# Nanobody substitutions against a Lysinibacillus DUF2004 protein

The nanobody covers an acidic surface on a DUF2004 domain-containing protein from an unclassified Lysinibacillus. The patch spans a helical stretch, a loop rich in carboxylates and the end of the chain shown. All structures and binding outcomes here are computed, and none comes from an assay.

Target, possibly one domain of the protein: MIPLKNYQFHTSLFGELDVPVDKGLFKNFTITLAGKEIETSLDIFDGILNDDNQAIVQKFLEHIPEMYQKAKSTLFANCHTDSVIAYFIQYVTEVIDEDEDYQKYLLETLSMVAVEEITNEALIDVLEPRCIRISANQLHQLDCVFDFSLDENYSDELLVVYFDENFEVYSISHES

Starting nanobody (VHH): EVQLVESGGGLVQAGGSLRLSCVASGIKIKFKRMAWYRQPPGNERDWVATIYRKKIEYADSVKGRFTVSRDNAKNTLYLQMNSLEPEDTATYYCWDKRNKIWGQGTLVTVSS

A model of the two together, with the target as the first chain:
């Protein structure tokens, strides 16, 4: 029987993780970020897993708070020009026009009294991180992916922000 | 906490009809992508239908016989099954895609 290899990770966000490697690095756990418990996962198959990638995963985990802030500022800075963000905002606008419960929810969340006060910036500002995923992209490079949404009771729409191994945003997508 | 509870299953003769219900709590189904799946005895779960906002999609095997609807005030998803065939025998589940939550299922048995 070949002994299992374990990777250990540690940060102030979760303390210690000890993860056995069995055909890959797979682990679900919770961190606290921006006052909210966020589901976080490692999802890396063994074909690309090595000690260098363990160090990259540790660096991703250490930089989650910085990447979170960069994700929000990137969405904020591009909310008038980026077509993916524009499509997400169009979805919100359509639902406001169709549903009074949604309108009430959104105005209360934004602390506004009229739909005309709603701005792209305000919508980005209230997006919450739903989950974080460290995985590999189709080029077999590790990435860290943040899912953002409005309240889960009112939306299935996600804005998804992808970070490369240098902790820079390389893609934004809209998913539903 | 999201919970889905299916009901309305039972024994029915071929050619008959049943309406299944899925009562949701912890979400508002009018804003969610919801689906029906079924698991025939000894088999894997098969997709039946999906509803999201104004769009409904059906598996080819049930088109024209099954209809999905919802009652937003009751937070309930429905599956109306008409012209039932023995091959429709299965445990039927509702599914919340985003939360990856299944209900406990309701058994439909169609006798020949």
């Amino acid at each position: 029987m070949i002994p299992l290899k374990n990777y250990q990770f540690h940060t102030s966000l979760f303390g210690e993780l000890d993860v056995p490697v069995d055909k890959g690095l797979f682990k679900n756990f919770t961190i606290t970020l921006a006052g909210k418990e966020i589901e976080t996962s490692l999802d890396i198959f063994d074909g690309i897993l090595n000690d260098d990638n363990q160090a990259i995963v540790q660096k991703f985990l250490e930089h989650i708070p910085e990447m979170y802030q960069k994700a929000k500022s990137t969405l904020f800075a591009n909310c008038h020009t980026d077509s993916v963000i524009a499509y997400f905002i169009q979805y919100v606008t359509e639902v406001i026009d169709e549903d009074e419960d949604y309108q009430k929810y959104l105005l209360e969340t934004l602390s506004m009294v009229a739909v005309e006060e709603i701005t792209n910036e305000a919508l980005i500002d209230v997006l919450e991180p739903r989950c974080i995923r460290i995985s590999a992209n189709q080029l077999h490079q590790l990435d860290c992916v943040f899912d953002f949404s409005l309240d889960e009771n009112y939306s299935d729409e996600l804005l998804v922000v992808y970070f490369d191994e240098n902790f820079e945003v390389y893609s934004i997508s809209h998913e539903s | 906490e999201v919970q889905l509870v299916e009901s309305g299953g039972g024994l029915v003769q071929a050619g008959g009809s049943l309406r299944l219900s899925c009562v949701a709590s912890g979400i508002k189904i009018k804003f969610k992508r919801m689906a029906w799946y079924r698991q025939p005895p000894g088999n894997e779960r098969d997709w039946v239908a999906t509803i999201y906002r104004k769009k409904i999609e059906y598996a080819d095997s049930v088109k024209g016989r099954f209809t999905v609807s919802r009652d937003n005030a009751k937070n309930t998803l429905y599956l109306q099954m008409n012209s039932l065939e023995p091959e429709d025998t299965a445990t039927y589940y509702c599914w919340d895609k985003r939360n990856k939550i299944w209900g406990q299922g309701t058994l439909v048995t169609v006798s020949s």

Numbering is sequential along each chain, not an antibody scheme. Substitutions are always in the binder, and each mutant is built on and compared with the incumbent, the best design so far.

1. K28Y+F31Y+K32N is predicted to bind far worse than the start, with no reliable pose. In the starting CDR1, K28 and F31 rest against target Y154, and K32 forms a salt bridge with target D156. Removing two positive charges plausibly suits this acidic surface poorly.

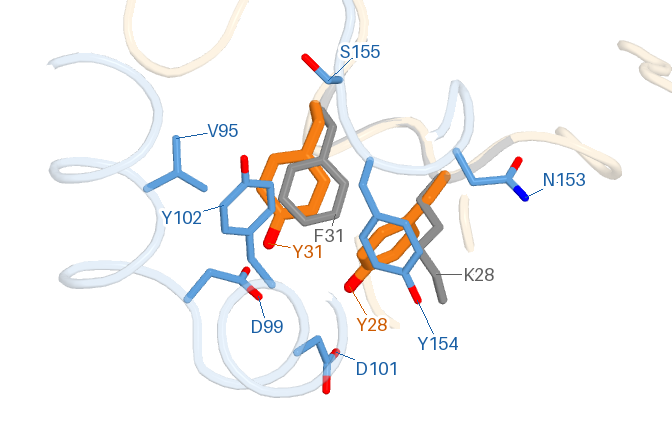
F31Y and K28Y, overlaid on the earlier pose near target D99, Y102 and Y154, with old side chains gray, new ones orange and target residues blue. Throughout, dashed lines are the polar contacts of just the one model drawn; only those that persist from model to model count as bonds in the text.

2. I56T+K97R+N99K is predicted to improve binding and becomes the incumbent. In CDR3, N99 only grazes target E152, whereas K99 lies against it and hydrogen-bonds to target N153. R97 keeps the bond to the target S176 backbone, and position 56 in CDR2 makes no lasting contact. K28 also takes over K30's salt bridges to target D99 and D101. The added charge may help, but no substitution is isolated.

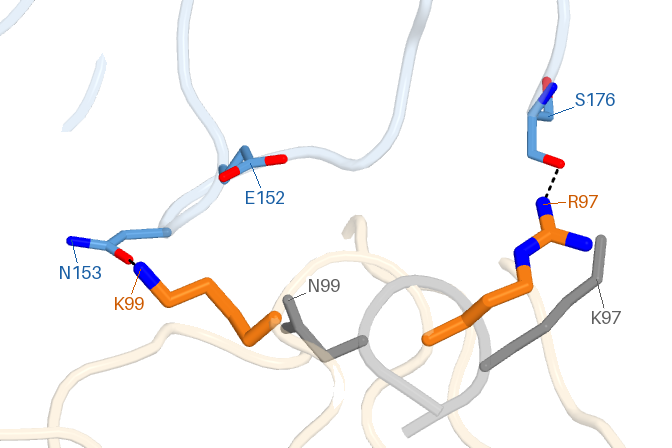
N99K and K97R beside target E152, N153 and S176.

3. With K30R+Y52N+R53Y, the modelled interaction gets much weaker and no dependable pose emerges. The incumbent's K30 bonds to the target E98 backbone. In CDR2, Y52 hydrogen-bonds to target Y91 and E157, and R53 leans on Y91. Asparagine may lack the reach of Y52, and Y53 gives up a charge.

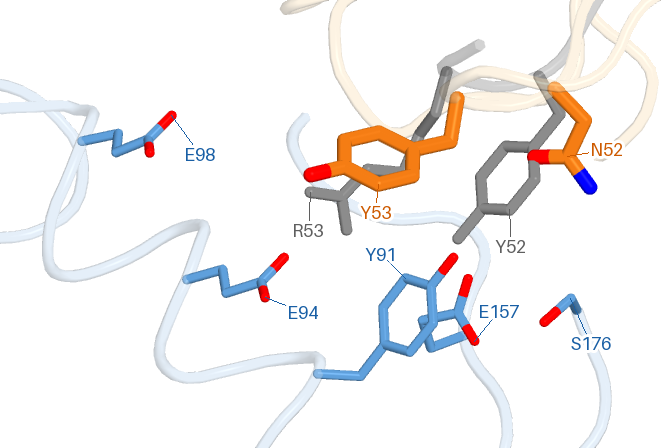
R53Y and Y52N near target Y91, E94 and E157.

4. I27F+F31P+Y52W is predicted to be strongly deleterious, leaving the pose uncertain. Before substitution, I27 touches target N153 and F31 sits against target V95, E98, D99 and S155. Proline may distort CDR1, while tryptophan lacks the hydroxyl of Y52.

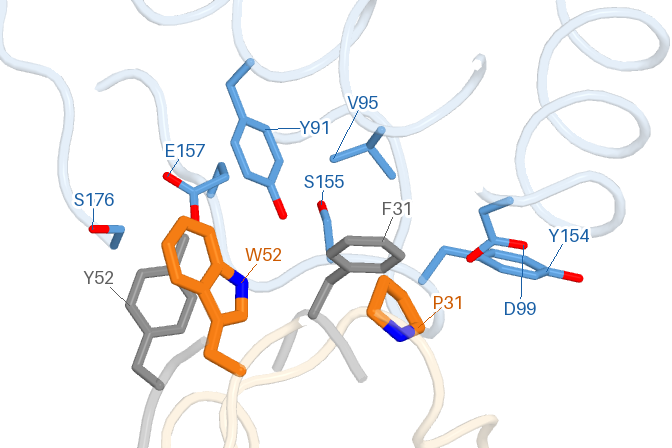
F31P and Y52W near target Y91, V95, S155 and E157.

5. F31Y+Y52R+K99R is inferior by the score. Y31 hydrogen-bonds to target D99, and R99 pairs with target D156. However, R52 loses the bonds to target Y91 and E157, and K28 loses both salt bridges and its backbone bond to target N153. These losses may outweigh the gains.

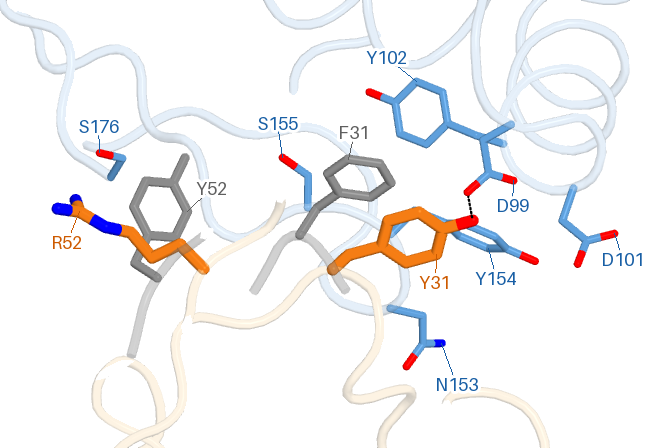
F31Y and Y52R near target D99, Y102, Y154 and S176.

6. K28I+R33K+R97L is predicted to impair binding. I28 still touches target Y154 but cannot pair with target D99 and D101, which pass to K30. K33 preserves the hydrogen bonds of R33, while L97 loses hold of target S176. The two hydrophobic replacements therefore look the likelier causes.

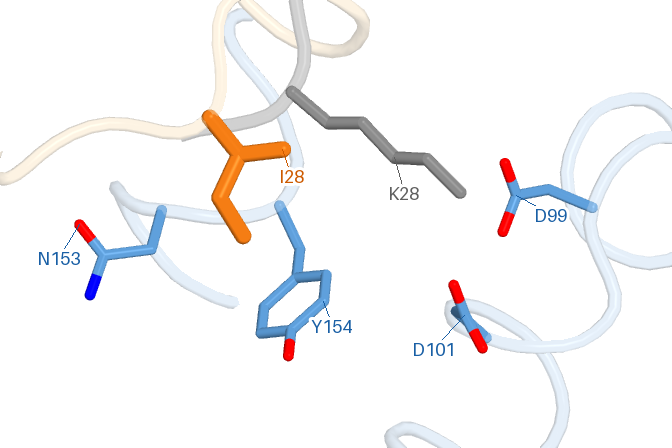
K28I beside target D99, D101, N153 and Y154.

7. K32R+R53Y+R98W is predicted to bind much worse and cannot be placed with confidence. The incumbent's K32 and R98 converge on target D156, through a salt bridge and a bond to its backbone respectively. Bulkier groups may crowd that site, and R53Y removes a charge beside target Y91.

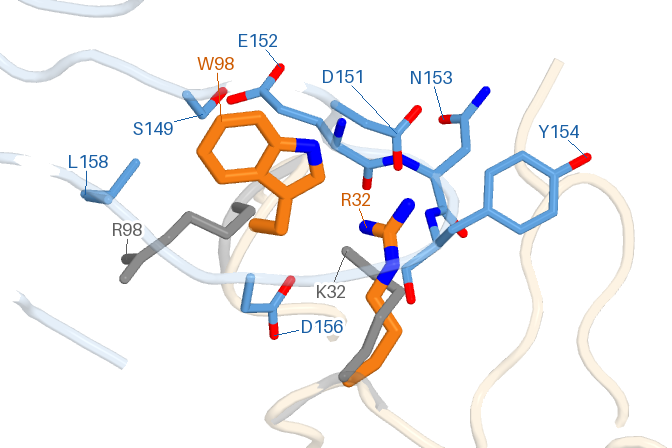
R98W and K32R, overlaid on the earlier pose around target E152, D156 and L158.

8. The modelled interaction gets weaker with E57D+R97K+K99R. Position 57 stays off the interface, and K97 only brushes target S176. R99 trades the bond to target N153 for the target E152 backbone and a D156 salt bridge. As in mutant 5, which shares R99, K28 loses its links to target D99 and N153, so conserving charge does not ensure the same contacts.

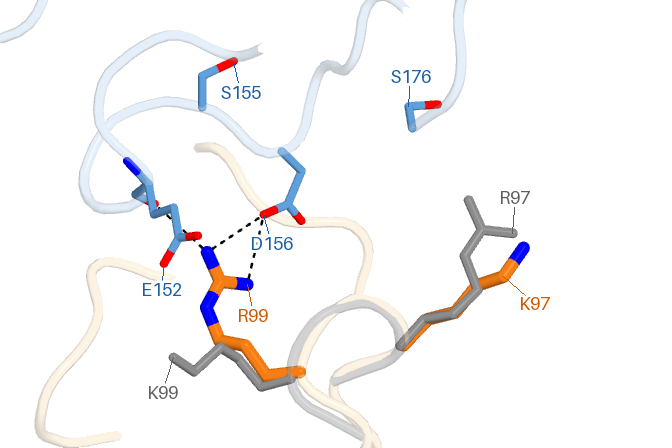
K99R and R97K near target E152, D156 and S176, with the old binder overlaid on the new pose.

9. K32R alone is predicted to be highly deleterious, and no credible pose remains. K32 fits against target S155 and D156, bonding to both the D156 carboxylate and the target E152 backbone. Arginine keeps the charge, so its larger, flat head is probably the problem. This substitution could by itself account for mutant 7.

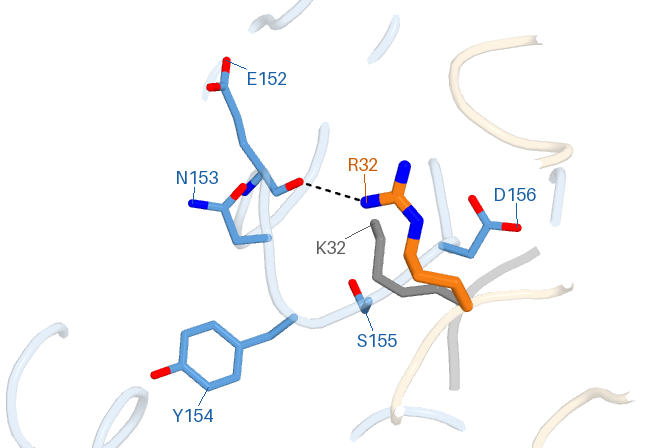
K32R at the target loop from E152 to D156.

10. F31L is predicted to be beneficial and is carried forward. Leucine keeps target V95, D99 and S155 as neighbours and exchanges target E98 for Y102. K99 gains a bond to the target E152 backbone as K32 loses one, and K28 releases target D99. A smaller hydrophobic group may settle more easily here, though the contacts give no clear reason.

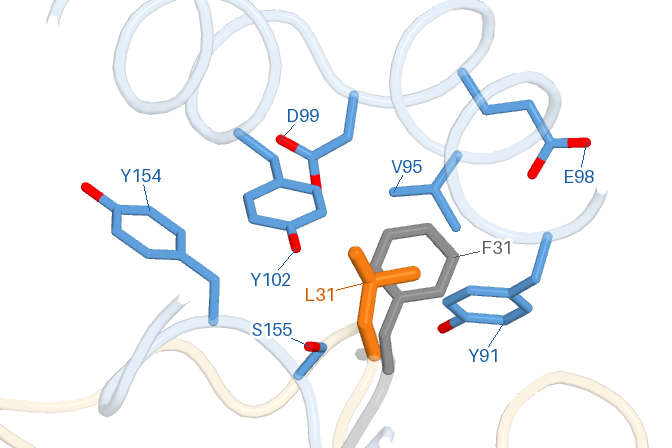
F31L among target V95, D99, Y102 and S155.

11. L31F+K54D+K55D is superior by the score and becomes the incumbent. The restored F31 lies along target E94, V95 and E98. K30 pairs with target E98, K28 regains target D99, and K32 regains the target E152 backbone. Only the two CDR2 aspartates distinguish this design from mutant 2, so together they appear to be an asset. Neither touches the target steadily, and the contacts do not explain why.

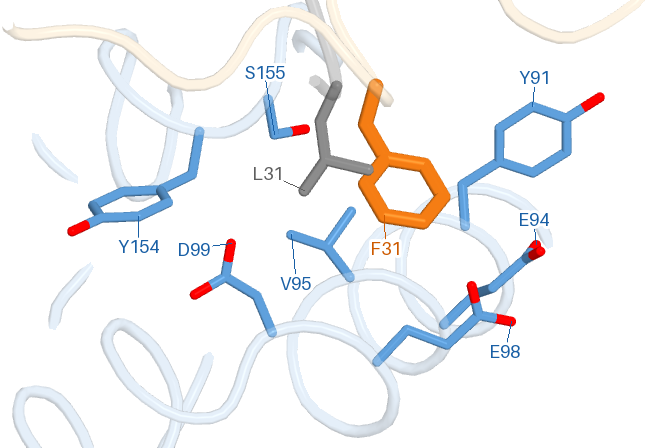
L31F beside target E94, V95 and E98.

12. K30N+R33H+R97S is predicted to impair binding severely. N30 reduces the salt bridge with target E98 to a hydrogen bond, and S97 no longer holds target S176. H33 keeps the backbone bond to target D156 and adds another bond to it. That apparently cannot offset the loss of three basic side chains.

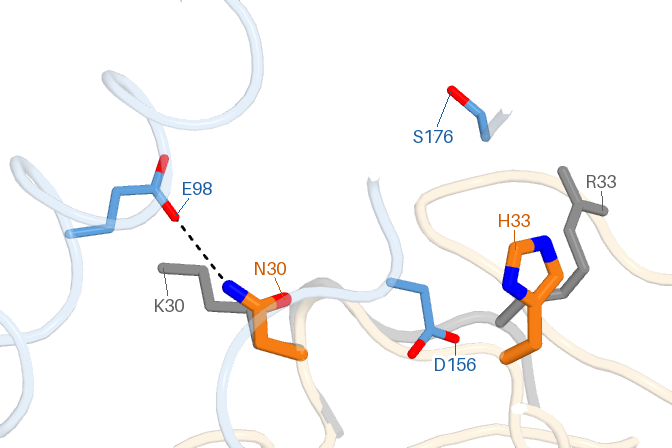
R33H and K30N near target E98, D156 and S176.

13. With I27G, the modelled interaction gets far weaker. Isoleucine rests on target N153, which glycine scarcely reaches, although binder V2 moves into contact. Y52 and R53 each also lose a contact with target Y91. The side chain may therefore brace CDR1 and help set the whole pose.

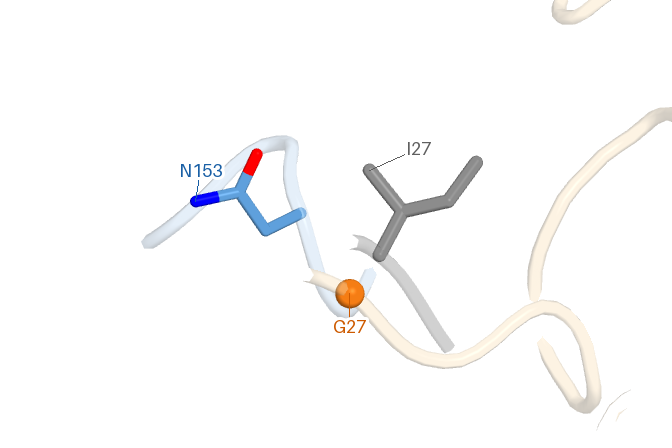
I27G next to target N153.

14. K30P+F31P+R53Q is predicted to bind far worse, with no trustworthy pose. It removes the side chains that form salt bridges with target E98 and E94, along with the ring that covers target V95. Consecutive prolines probably also reshape CDR1.

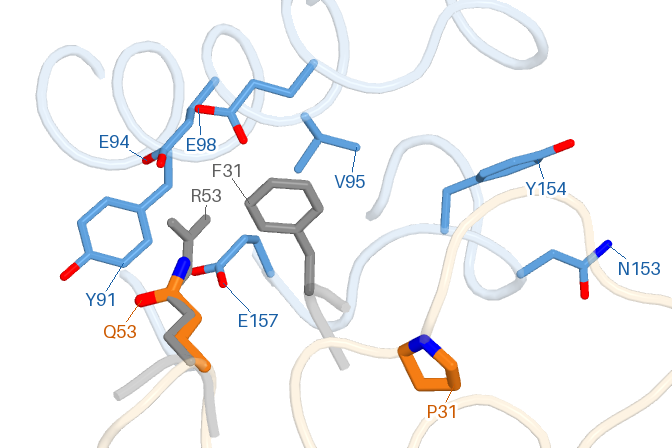
F31P and R53Q, overlaid on the earlier pose near target Y91, E94, V95 and E98.

15. G26F+I27L+F31Y is greatly inferior by the score. F26, like glycine, hardly meets target N153, and L27 loses most of isoleucine's contact there. Y31 hydrogen-bonds to target E98, while K30 loses its salt bridge to that residue. The same target Y91 contacts disappear as in mutant 13, consistent with a need for isoleucine's shape at 27.

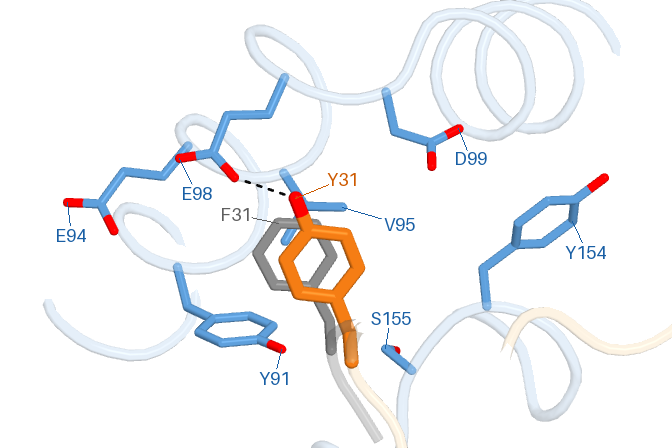
F31Y near target V95, E98 and S155.

16. G26S+R97H+R98K is predicted to be markedly deleterious. S26 remains marginal to the interface, and H97 loses the bond to target S176. K98 retains target D156 and L158 but no longer lies against target E152. The shorter CDR3 side chains may simply cover too little.

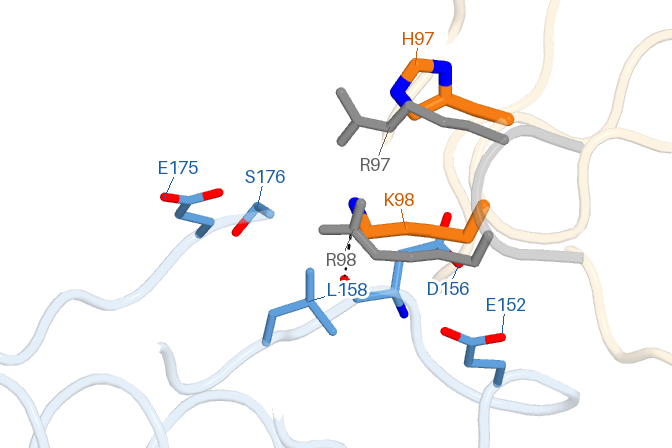
R98K and R97H near target E152, D156, L158 and S176.

17. F31L+D54K+R97K is predicted to bind much worse. L31 again reaches target Y102, K54 finds no lasting partner, and K97 only skims target S176. K28 loses target D99, K30 switches its salt bridge from target E98 to D99, and K32 loses the target E152 backbone. Since F31L helps in mutant 10, either its effect depends on context or the two reversions outweigh it.

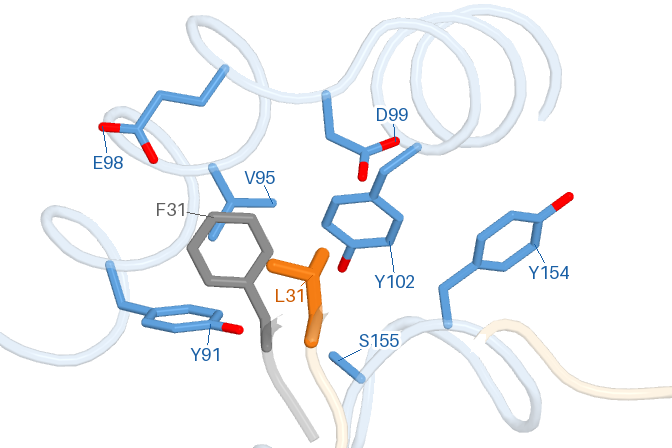
F31L near target V95, Y102 and S155.

The best design overall is mutant 11, which carries K54D+K55D+I56T+K97R+N99K. It is predicted to bind far better than the start, and its interface is modelled with confidence.

Final nanobody: EVQLVESGGGLVQAGGSLRLSCVASGIKIKFKRMAWYRQPPGNERDWVATIYRDDTEYADSVKGRFTVSRDNAKNTLYLQMNSLEPEDTATYYCWDRRKKIWGQGTLVTVSS

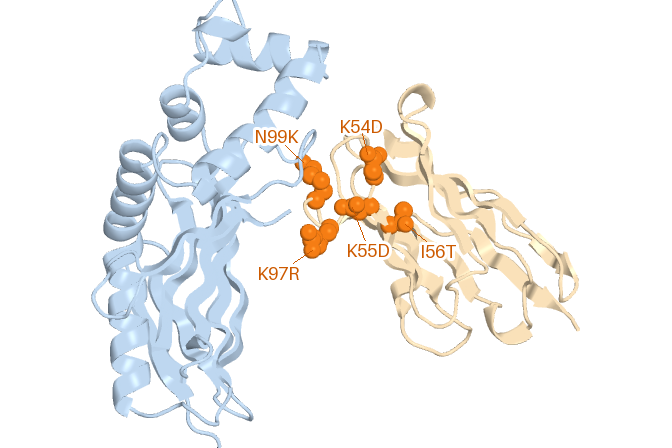
The final complex, with the target pale blue, the binder pale orange and side chains that differ from the start as orange spheres.

The predictions favor basic side chains placed precisely against the target's acids: K28 at D99 and D101, K30 at E98, R53 at E94, K100 at E39 and, most clearly, K32 at D156. The binder's R33 and R98 add hydrogen bonds to target D156. They also favor I27 against target N153, phenylalanine or, in some contexts, leucine at 31 over target V95, and Y52 between target Y91 and E157. In CDR3, the preferred set is R97 at target S176, R98 over target D156 and L158, and K99 at target E152 and N153. Positive charge is not favored everywhere, since the aspartate pair at 54 and 55 does well without steady contact.

The clearest substitutions to avoid are K32R and I27G, each strongly disfavored on its own. Proline or tyrosine at 31, replacements of Y52 or R53, and shorter side chains at 97 also fare poorly, though that evidence comes only from combined substitutions.